Biochemist: The surface this binder covers is a mostly helical patch on a phage tail assembly protein from Halomonadaceae, with hydrophobic side chains lying among charged and polar ones.

The target sequence: MTFVLKSVPDITVPVTIQVPGEAEAKTIEARWRLHPVSRTQELLEQQRLGELTDEALVGQDLLGLEGITDEAGEAVPFSDELVAQLLDIAYVRRPLVLSWFAAQQGRAEAAAKN

The starting minibinder, 77 residues long: NKLSLKKKQKLLEDNLQSLVYPYLYMKLQEEGEFKNLSFEEFDKLVEEGDDEKILEHFPNFKEMLPDIDKMIESFKN

The two are predicted to dock like this:
Amino acid sequence: MTFVLKSVPDITVPVTIQVPGEAEAKTIEARWRLHPVSRTQELLEQQRLGELTDEALVGQDLLGLEGITDEAGEAVPFSDELVAQLLDIAYVRRPLVLSWFAAQQGRAEAAAKN
Amino acid sequence: NKLSLKKKQKLLEDNLQSLVYPYLYMKLQEEGEFKNLSFEEFDKLVEEGDDEKILEHFPNFKEMLPDIDKMIESFKN
């Protein structure tokens, strides 16, 4: 089996959301653009310097969201409006933005098998 | 500035800079301080709030605090 050198354009990772007052965490899926390590380091540096907000990072790299429904049980389509709404909810924004970091490290959180 | 590491992280996140601690973790991992510790484990240590334990075990993190404090101070303007 030979390793094929090619770029991987994106990765889908789980995002675990703990809603205040609920016992069970919820999991959605986020599809993130995947960068070379050098670009990832540049983006992290921009955050450290205050030159790149969470909103701007998410806007450039988030390619999809799955597993979100409204109260009627209908799937909520991926849109800029949905993303803006989610980023305004602190207990959603944090795990979502941190999932970008997990994605860049090539880590899909393994499902709890045991 | 006597804010805990947890409160500093919260302020950064509230000001839309949620990746500053991931950045610090990655830099300290490159220097060998977090070699056997995942970001999730590091994040849990910060949440537990024993700052003296963290800074004693990870001295280079202490050296990065002035930059974090400067950034947090800038949010007041």

What kind of evidence do we have on its variants?

Structural biologist: The structures and outcomes are all computed predictions, with no experiment behind them. Each step edits the best design so far, the reference, and is compared with it.

Biochemist: How should L19T rank against the starting design?

Structural biologist: Far below it in predicted binding. The binder's Leu19 reaches from a loop to the target's Leu44, Gln47, Leu57, Val97 and Trp100, while its backbone hydrogen-bonds to Gln47. With threonine, the binder has no reliable placement. A shorter, partly polar side chain probably cannot fill that largely hydrophobic pocket.

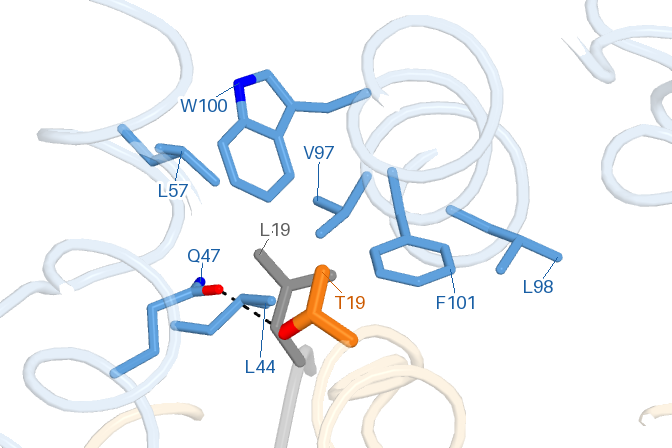
L19T among target Leu44, Leu57, Val97 and Trp100, with the old side chain gray, the new one orange and target residues blue. Here and below, any dashes link polar atoms that lie close in one sampled model; a bond that most other predictions lack is treated as absent in the text.

Biochemist: Is S18K with Y23Q an improvement?

Structural biologist: No, a large predicted regression. In the binder's loop, Ser18 hydrogen-bonds to target Gln47 and Asp54 and touches Val97. Tyr23, on the binder's second helix, lies against target Leu44, Glu45 and Arg48 and hydrogen-bonds to Glu45. Lysine may crowd the loop, and glutamine gives up an aromatic surface, but the variant's pose is uncertain and the effects cannot be separated.

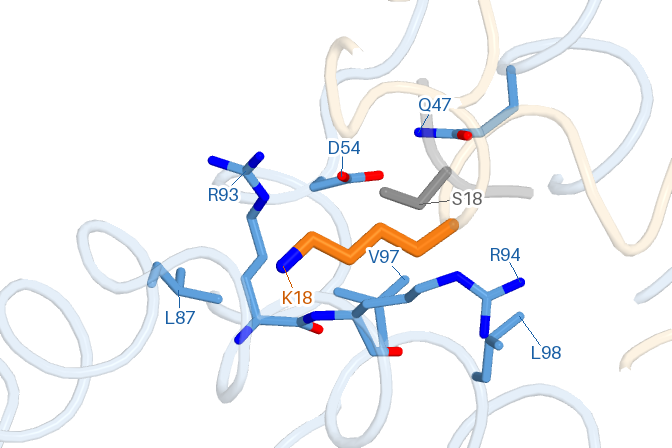
S18K near target Gln47, Asp54 and Val97, with the variant laid onto the earlier design's pose.

Biochemist: Would you expect L19H to help the binder engage?

Structural biologist: No, it should hinder engagement severely. No dependable complex emerges. Histidine has bulk, but its flat, polar ring is presumably a poor substitute for leucine against the target's Leu44, Leu57 and Val97.

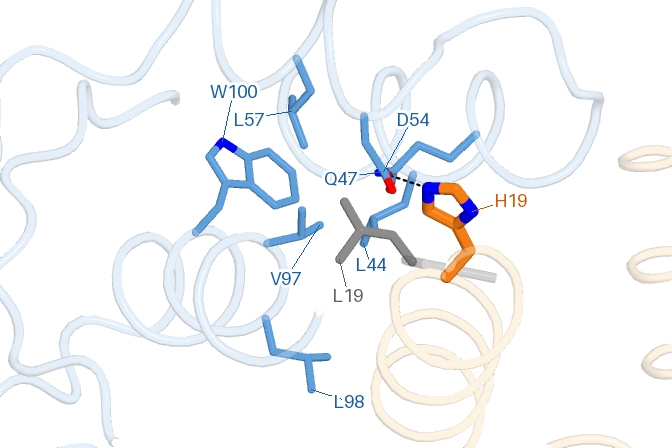
L19H beside target Leu44, Leu57, Val97 and Trp100.

Biochemist: Does S18H improve recognition of the target?

Structural biologist: No, predicted recognition worsens sharply, and the binder's position becomes uncertain. Its Ser18 sits close enough for backbone hydrogen bonds to target Gln47 and Asp54, so I suspect a ring cannot fit without displacing the loop.

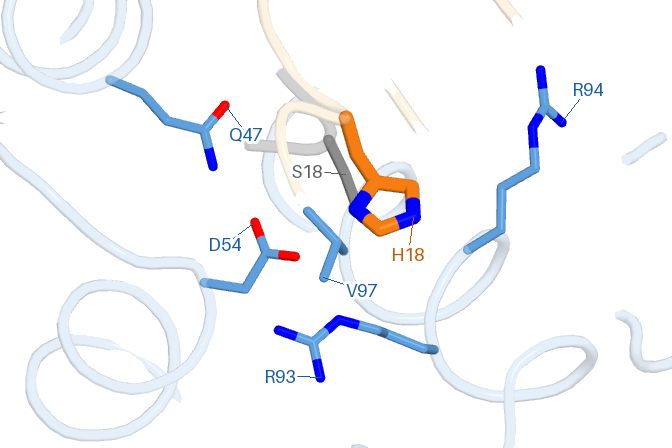
S18H with target Gln47, Asp54 and Val97.

Biochemist: Y23F with Y25Q: keep or toss?

Structural biologist: Toss; modelled binding is much worse, with no trustworthy pose. On the binder's second helix, Tyr23 loses the hydroxyl that can bond to target Glu45, and Tyr25 loses the ring that rests on target Phe101. Either loss, or both, could be responsible.

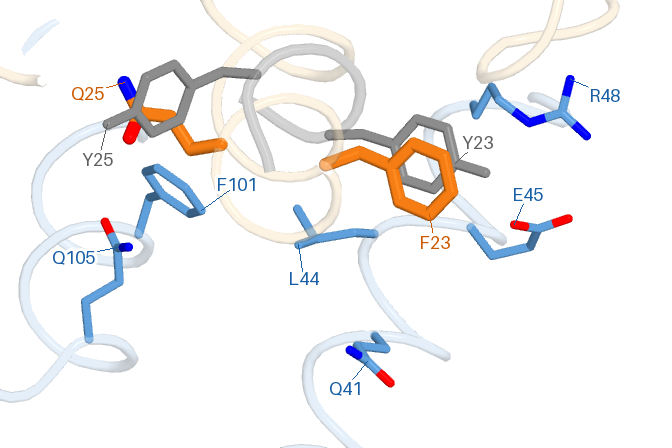
Y23F and Y25Q near target Glu45, Arg48 and Phe101, superimposed on the earlier design's pose.

Biochemist: Is binding increased, decreased or unchanged by D43G?

Structural biologist: Decreased, in the prediction. Asp43, on the binder's third helix, forms a salt bridge with target Arg94, whereas glycine makes no lasting contact. Binder Gln17 and Val20 now touch target Gln47, and binder Met71 reaches target Leu49, but these gains apparently fall short. Glycine may also loosen the helix.

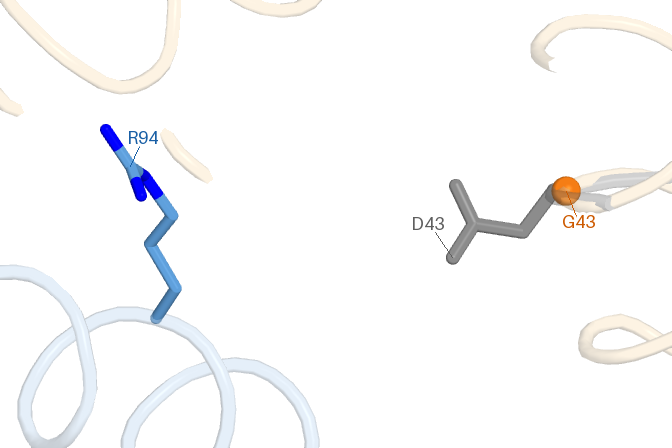
D43G and target Arg94.

Biochemist: Where does Q17W with M26K rank?

Structural biologist: Far below the reference, with no convincing predicted complex. Gln17, in the binder's loop, only grazes the target around Gln47 and Gly50, while Met26, on its second helix, nestles against target Gln41, Leu44 and Phe101. Lysine would bring a charge to that mostly hydrophobic contact, though tryptophan's bulk could also be to blame.

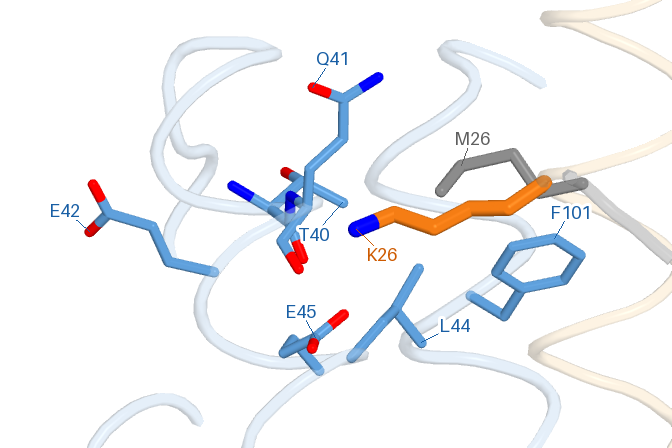
M26K near target Gln41, Leu44 and Phe101, overlaid on the earlier design's pose.

Biochemist: Does Q17Y with Y23Q represent an improvement?

Structural biologist: No, a severe computed regression. The binder gains a ring at a marginal loop contact and loses the one covering target Leu44, Glu45 and Arg48. It cannot be placed reliably, as with the earlier pair containing Y23Q, but neither pair isolates that edit.

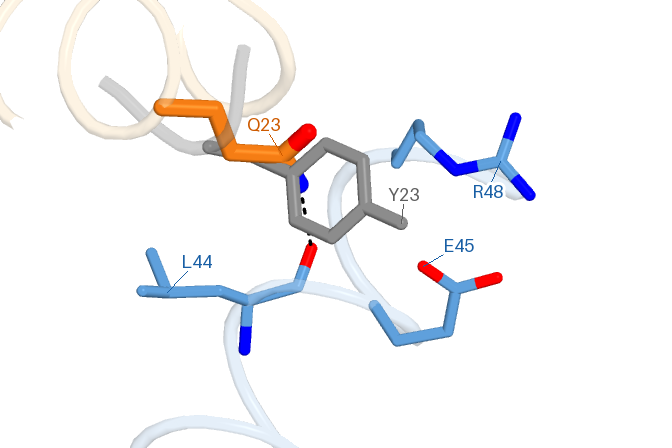
Y23Q with target Leu44, Glu45 and Arg48.

Biochemist: Should M26I help engagement?

Structural biologist: No, it is expected to hinder it. Isoleucine retains methionine's contact with target Phe101 but loses Gln41 and Leu44, probably because it is shorter and branches near the backbone. Binder Glu13 and Ser18 also lose backbone hydrogen bonds to target Arg93 and Gln47, respectively, and binder Tyr25 leaves Phe101. New packing by the binder's Gln17 and Leu19 does not appear to compensate.

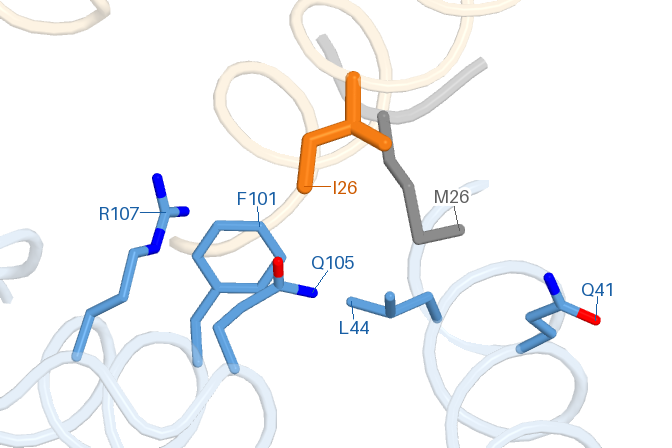
M26I beside target Gln41, Leu44 and Phe101.

Biochemist: Does S18T confer better recognition?

Structural biologist: Yes, predicted recognition improves, and this becomes the reference. Threonine preserves serine's hydrogen bonds to target Gln47 and Asp54 and its contact with Val97, and also reaches Leu98. The extra methyl group seems to add hydrophobic contact without disturbing the loop.

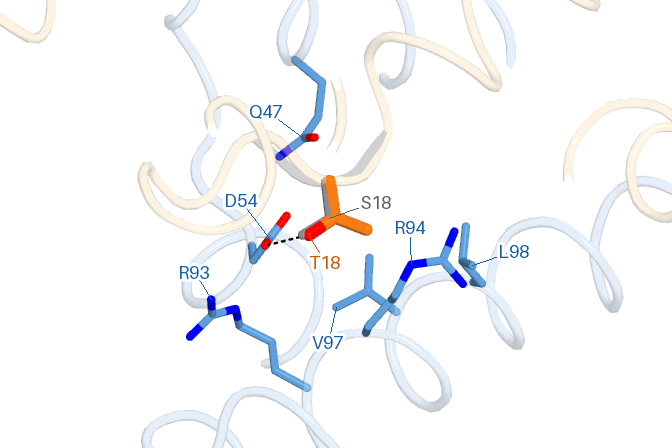
S18T with target Gln47, Asp54, Val97 and Leu98.

Biochemist: Do we keep or toss L19Q with E30Q?

Structural biologist: Toss; expected binding falls steeply, and the pose is unresolved. Glutamine at binder position 19 offers a polar amide to the hydrophobic pocket. The other edit alters Glu30, on the binder's second helix, which hydrogen-bonds to target Gln41. The earlier single edits make losing leucine the likelier cause, but E30Q may contribute.

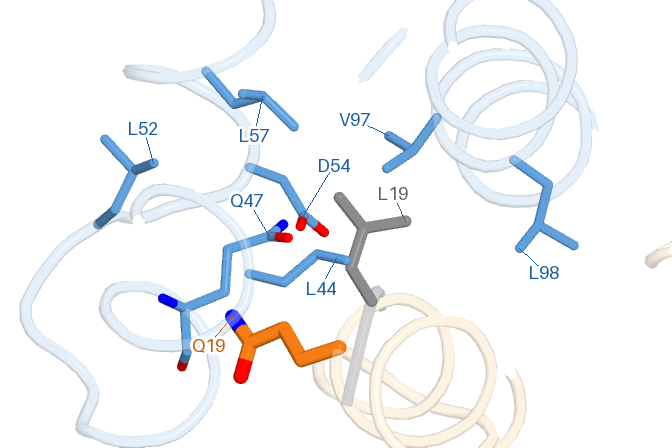
L19Q among target Leu44, Gln47, Leu57 and Val97.

Biochemist: How would you classify the effect of P22I on binding?

Structural biologist: Greatly decreased, by prediction. Pro22 sits early in the binder's second helix, against target Phe101. Isoleucine is hydrophobic too, yet gives no reliable complex, so proline's compact shape or its constraint on the backbone may be what matters.

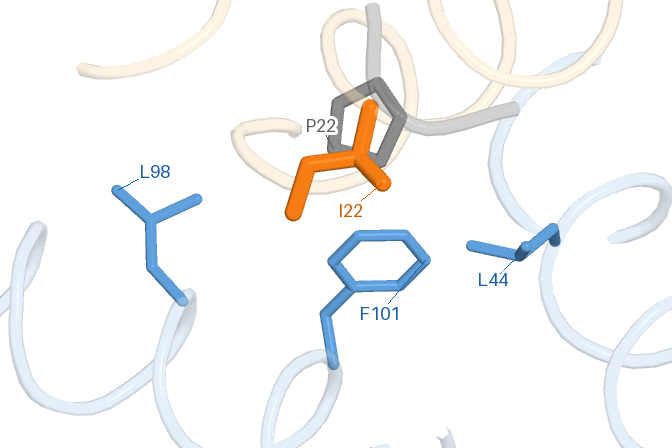
P22I near target Leu44, Leu98 and Phe101.

Biochemist: How does L19V rank against the reference?

Structural biologist: Far below it in modelled binding, with no secure placement. Valine is nonpolar, so hydrophobicity alone seems insufficient. Taken with the other replacements, this suggests that the pocket lined by target Leu44, Leu57, Val97 and Trp100 needs leucine's reach and shape.

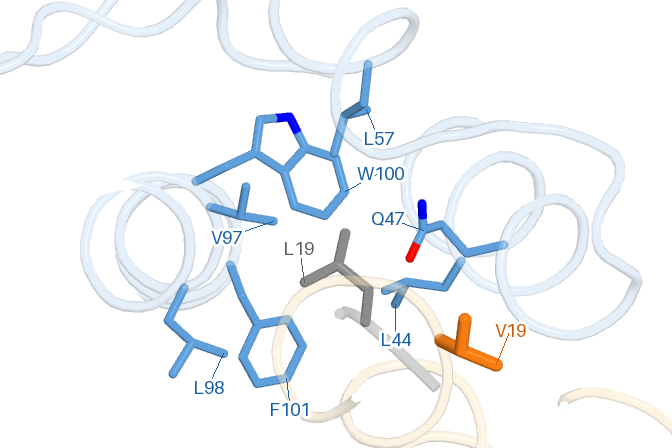
L19V among target Leu44, Leu57, Val97 and Trp100, laid onto the earlier design's pose.

Biochemist: Is T18N with Y23Q an improvement?

Structural biologist: No, a large predicted regression that leaves the pose in doubt. Asparagine lacks the methyl group that probably helps binder Thr18 meet target Val97 and Leu98, and glutamine again removes the ring lying against target Leu44, Glu45 and Arg48. Their separate costs are unknown.

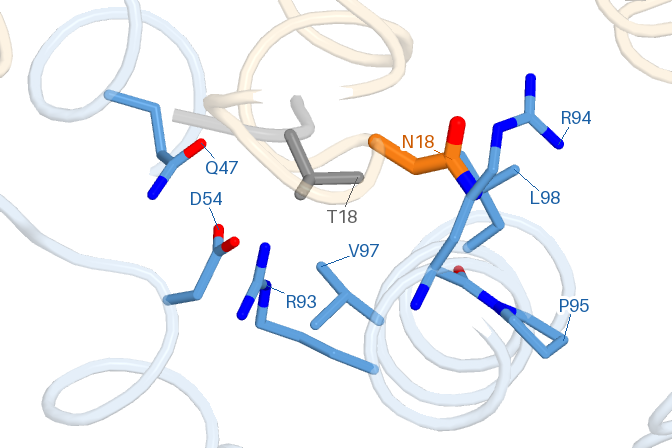
T18N near target Asp54, Val97 and Leu98, superimposed on the earlier design's pose.

Biochemist: Would you expect D67E with M71D to help engagement?

Structural biologist: Yes, the prediction is that it helps greatly, and both edits enter the reference. They sit on the binder's fifth helix, facing target Arg48. Glu67 maintains the salt bridge that aspartate makes there, while Asp71 replaces methionine's packing with a salt bridge of its own. Binder Gln17 also gains a hydrogen bond to the backbone of target Gln47 and a contact with Gly50, and binder Val20 meets Arg48. Acids around an arginine make chemical sense, but the credit belongs to the pair.

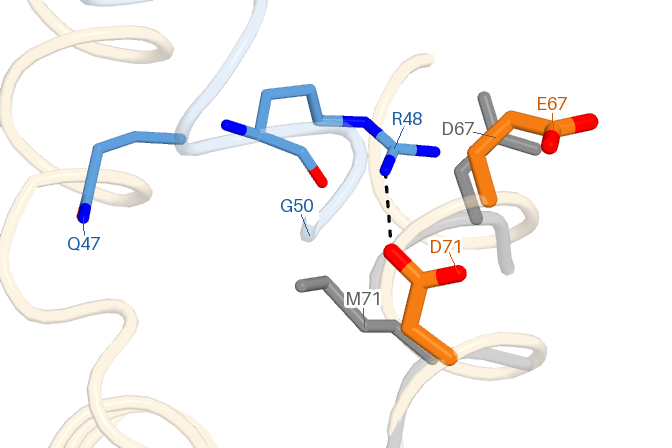
D67E and M71D with target Gln47, Arg48 and Gly50.

Biochemist: Does Q17F improve recognition?

Structural biologist: No, computed recognition is far worse. Phenylalanine spreads over target Gln47, Gly50, Leu52 and Thr53 but cannot make glutamine's hydrogen bond to the Gln47 backbone. Binder Leu16 also loses its backbone hydrogen bond to Gln47, and binder Ile68 loses contact with target Arg48. The loop's polar bonds appear to be worth more than the added packing.

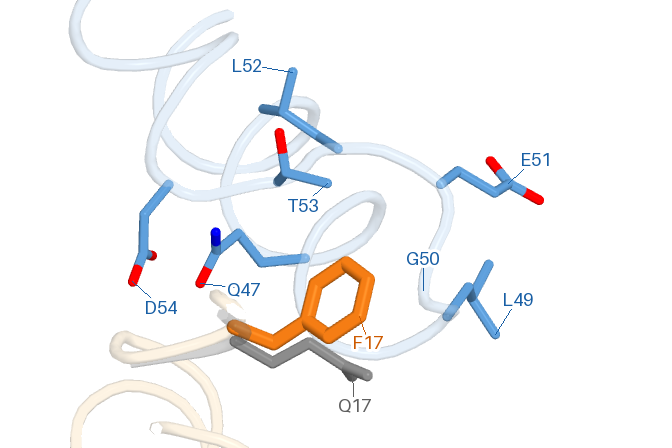
Q17F beside target Gln47, Gly50, Leu52 and Thr53.

Biochemist: S38E with E40Y: keep or toss?

Structural biologist: Toss; predicted binding worsens greatly. Glu40, on the binder's third helix, has a salt bridge to target Arg107, whereas tyrosine rests against target Lys113. Glu38, in the adjoining binder loop, takes over Arg107, which serine only brushes. Elsewhere, gains include a salt bridge from binder Glu47 to target Arg94, while packing is lost at target Arg93, Gly50 and Arg48. These mixed changes do not explain so large a drop.

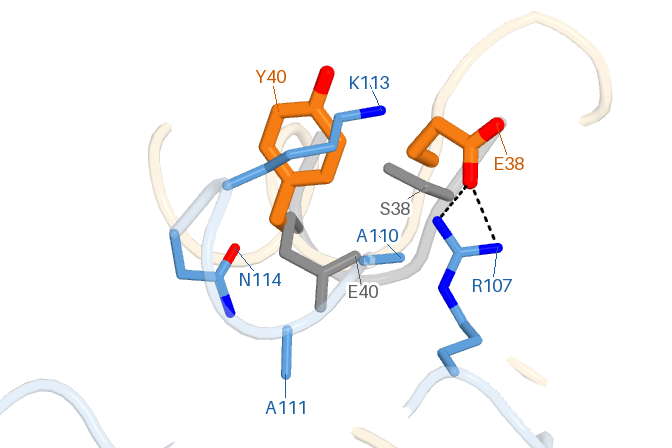
S38E and E40Y near target Arg107 and Lys113.

Biochemist: Does L24Y leave binding increased, decreased or unchanged?

Structural biologist: Increased, as modelled, so it joins the reference. Leu24, on the binder's second helix, has no persistent target contact, but tyrosine reaches target Arg48, and an aromatic ring is a plausible partner for arginine. Binder Asp71 gains packing against Arg48 as binder Ile68 loses it. The binder's Leu19 and Met26 also add contacts with target Leu98 and Thr40, respectively.

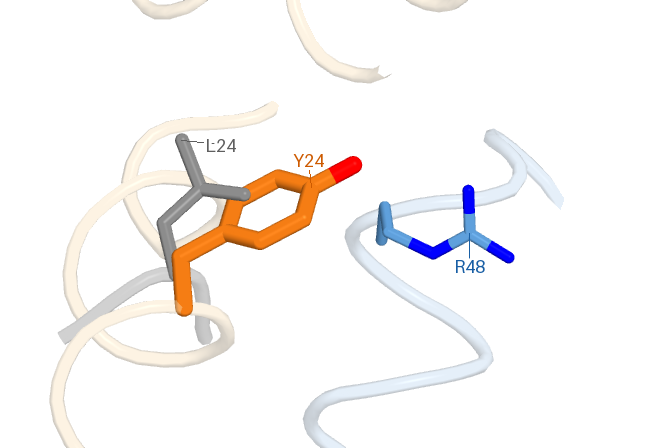
L24Y and target Arg48.

Biochemist: Where should D71Q rank?

Structural biologist: About level in predicted binding, so the reference retains Asp71. Glutamine gives up the salt bridge and packing with target Arg48 and only skims that region. Binder Glu40 regains a salt bridge with target Arg107, which might compensate, and some packing shifts around binder Leu16 and Leu19. The charge at position 71 seems dispensable in this background.

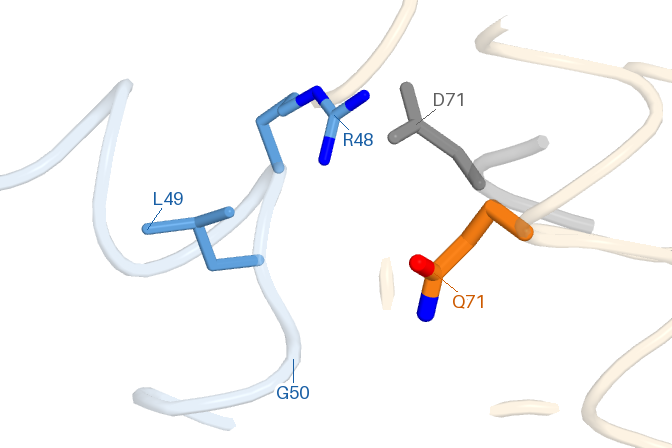
D71Q near target Arg48, Leu49 and Gly50.

Biochemist: Which design is best overall?

Structural biologist: The one carrying S18T, L24Y, D67E and M71D. Its predicted binding is far better than the starting design's, and its interface is modelled with confidence.

Its sequence: NKLSLKKKQKLLEDNLQTLVYPYYYMKLQEEGEFKNLSFEEFDKLVEEGDDEKILEHFPNFKEMLPEIDKDIESFKN

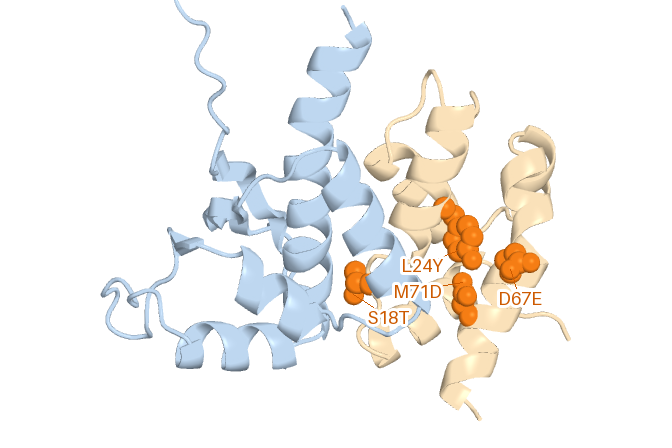
The final complex, with the target pale blue, the binder pale orange and the side chains that differ from the start as orange spheres.

Biochemist: What does this target want from a binder?

Structural biologist: The predictions favor a closely fitted loop hydrogen-bonded to target Gln47 and Asp54. In that binder loop, they favor glutamine at 17 to bond to the target's backbone, threonine at 18 for compact packing, and leucine at 19 to fill the hydrophobic pocket.

On the binder's second helix, they favor Pro22 against target Phe101 and the long, flexible Met26 spanning target Gln41, Leu44 and Phe101. Binder Tyr23 and Tyr25 look worth retaining, though that evidence comes only from paired edits. The target's arginines are suited by binder Asp43 opposite Arg94, and by binder Tyr24 and acids at 67 and 71 near Arg48. The case for each of those last acids is softer: Glu67 has no steady salt bridge in the final model, and glutamine does about as well at 71.

The predictions argue against shorter or polar side chains at binder position 19, large ones at 18, aromatic rings at 17, isoleucine at 22 or 26, and glycine at 43. They favor added contact where it leaves the loop's hydrogen bonds and the leucine's fit intact.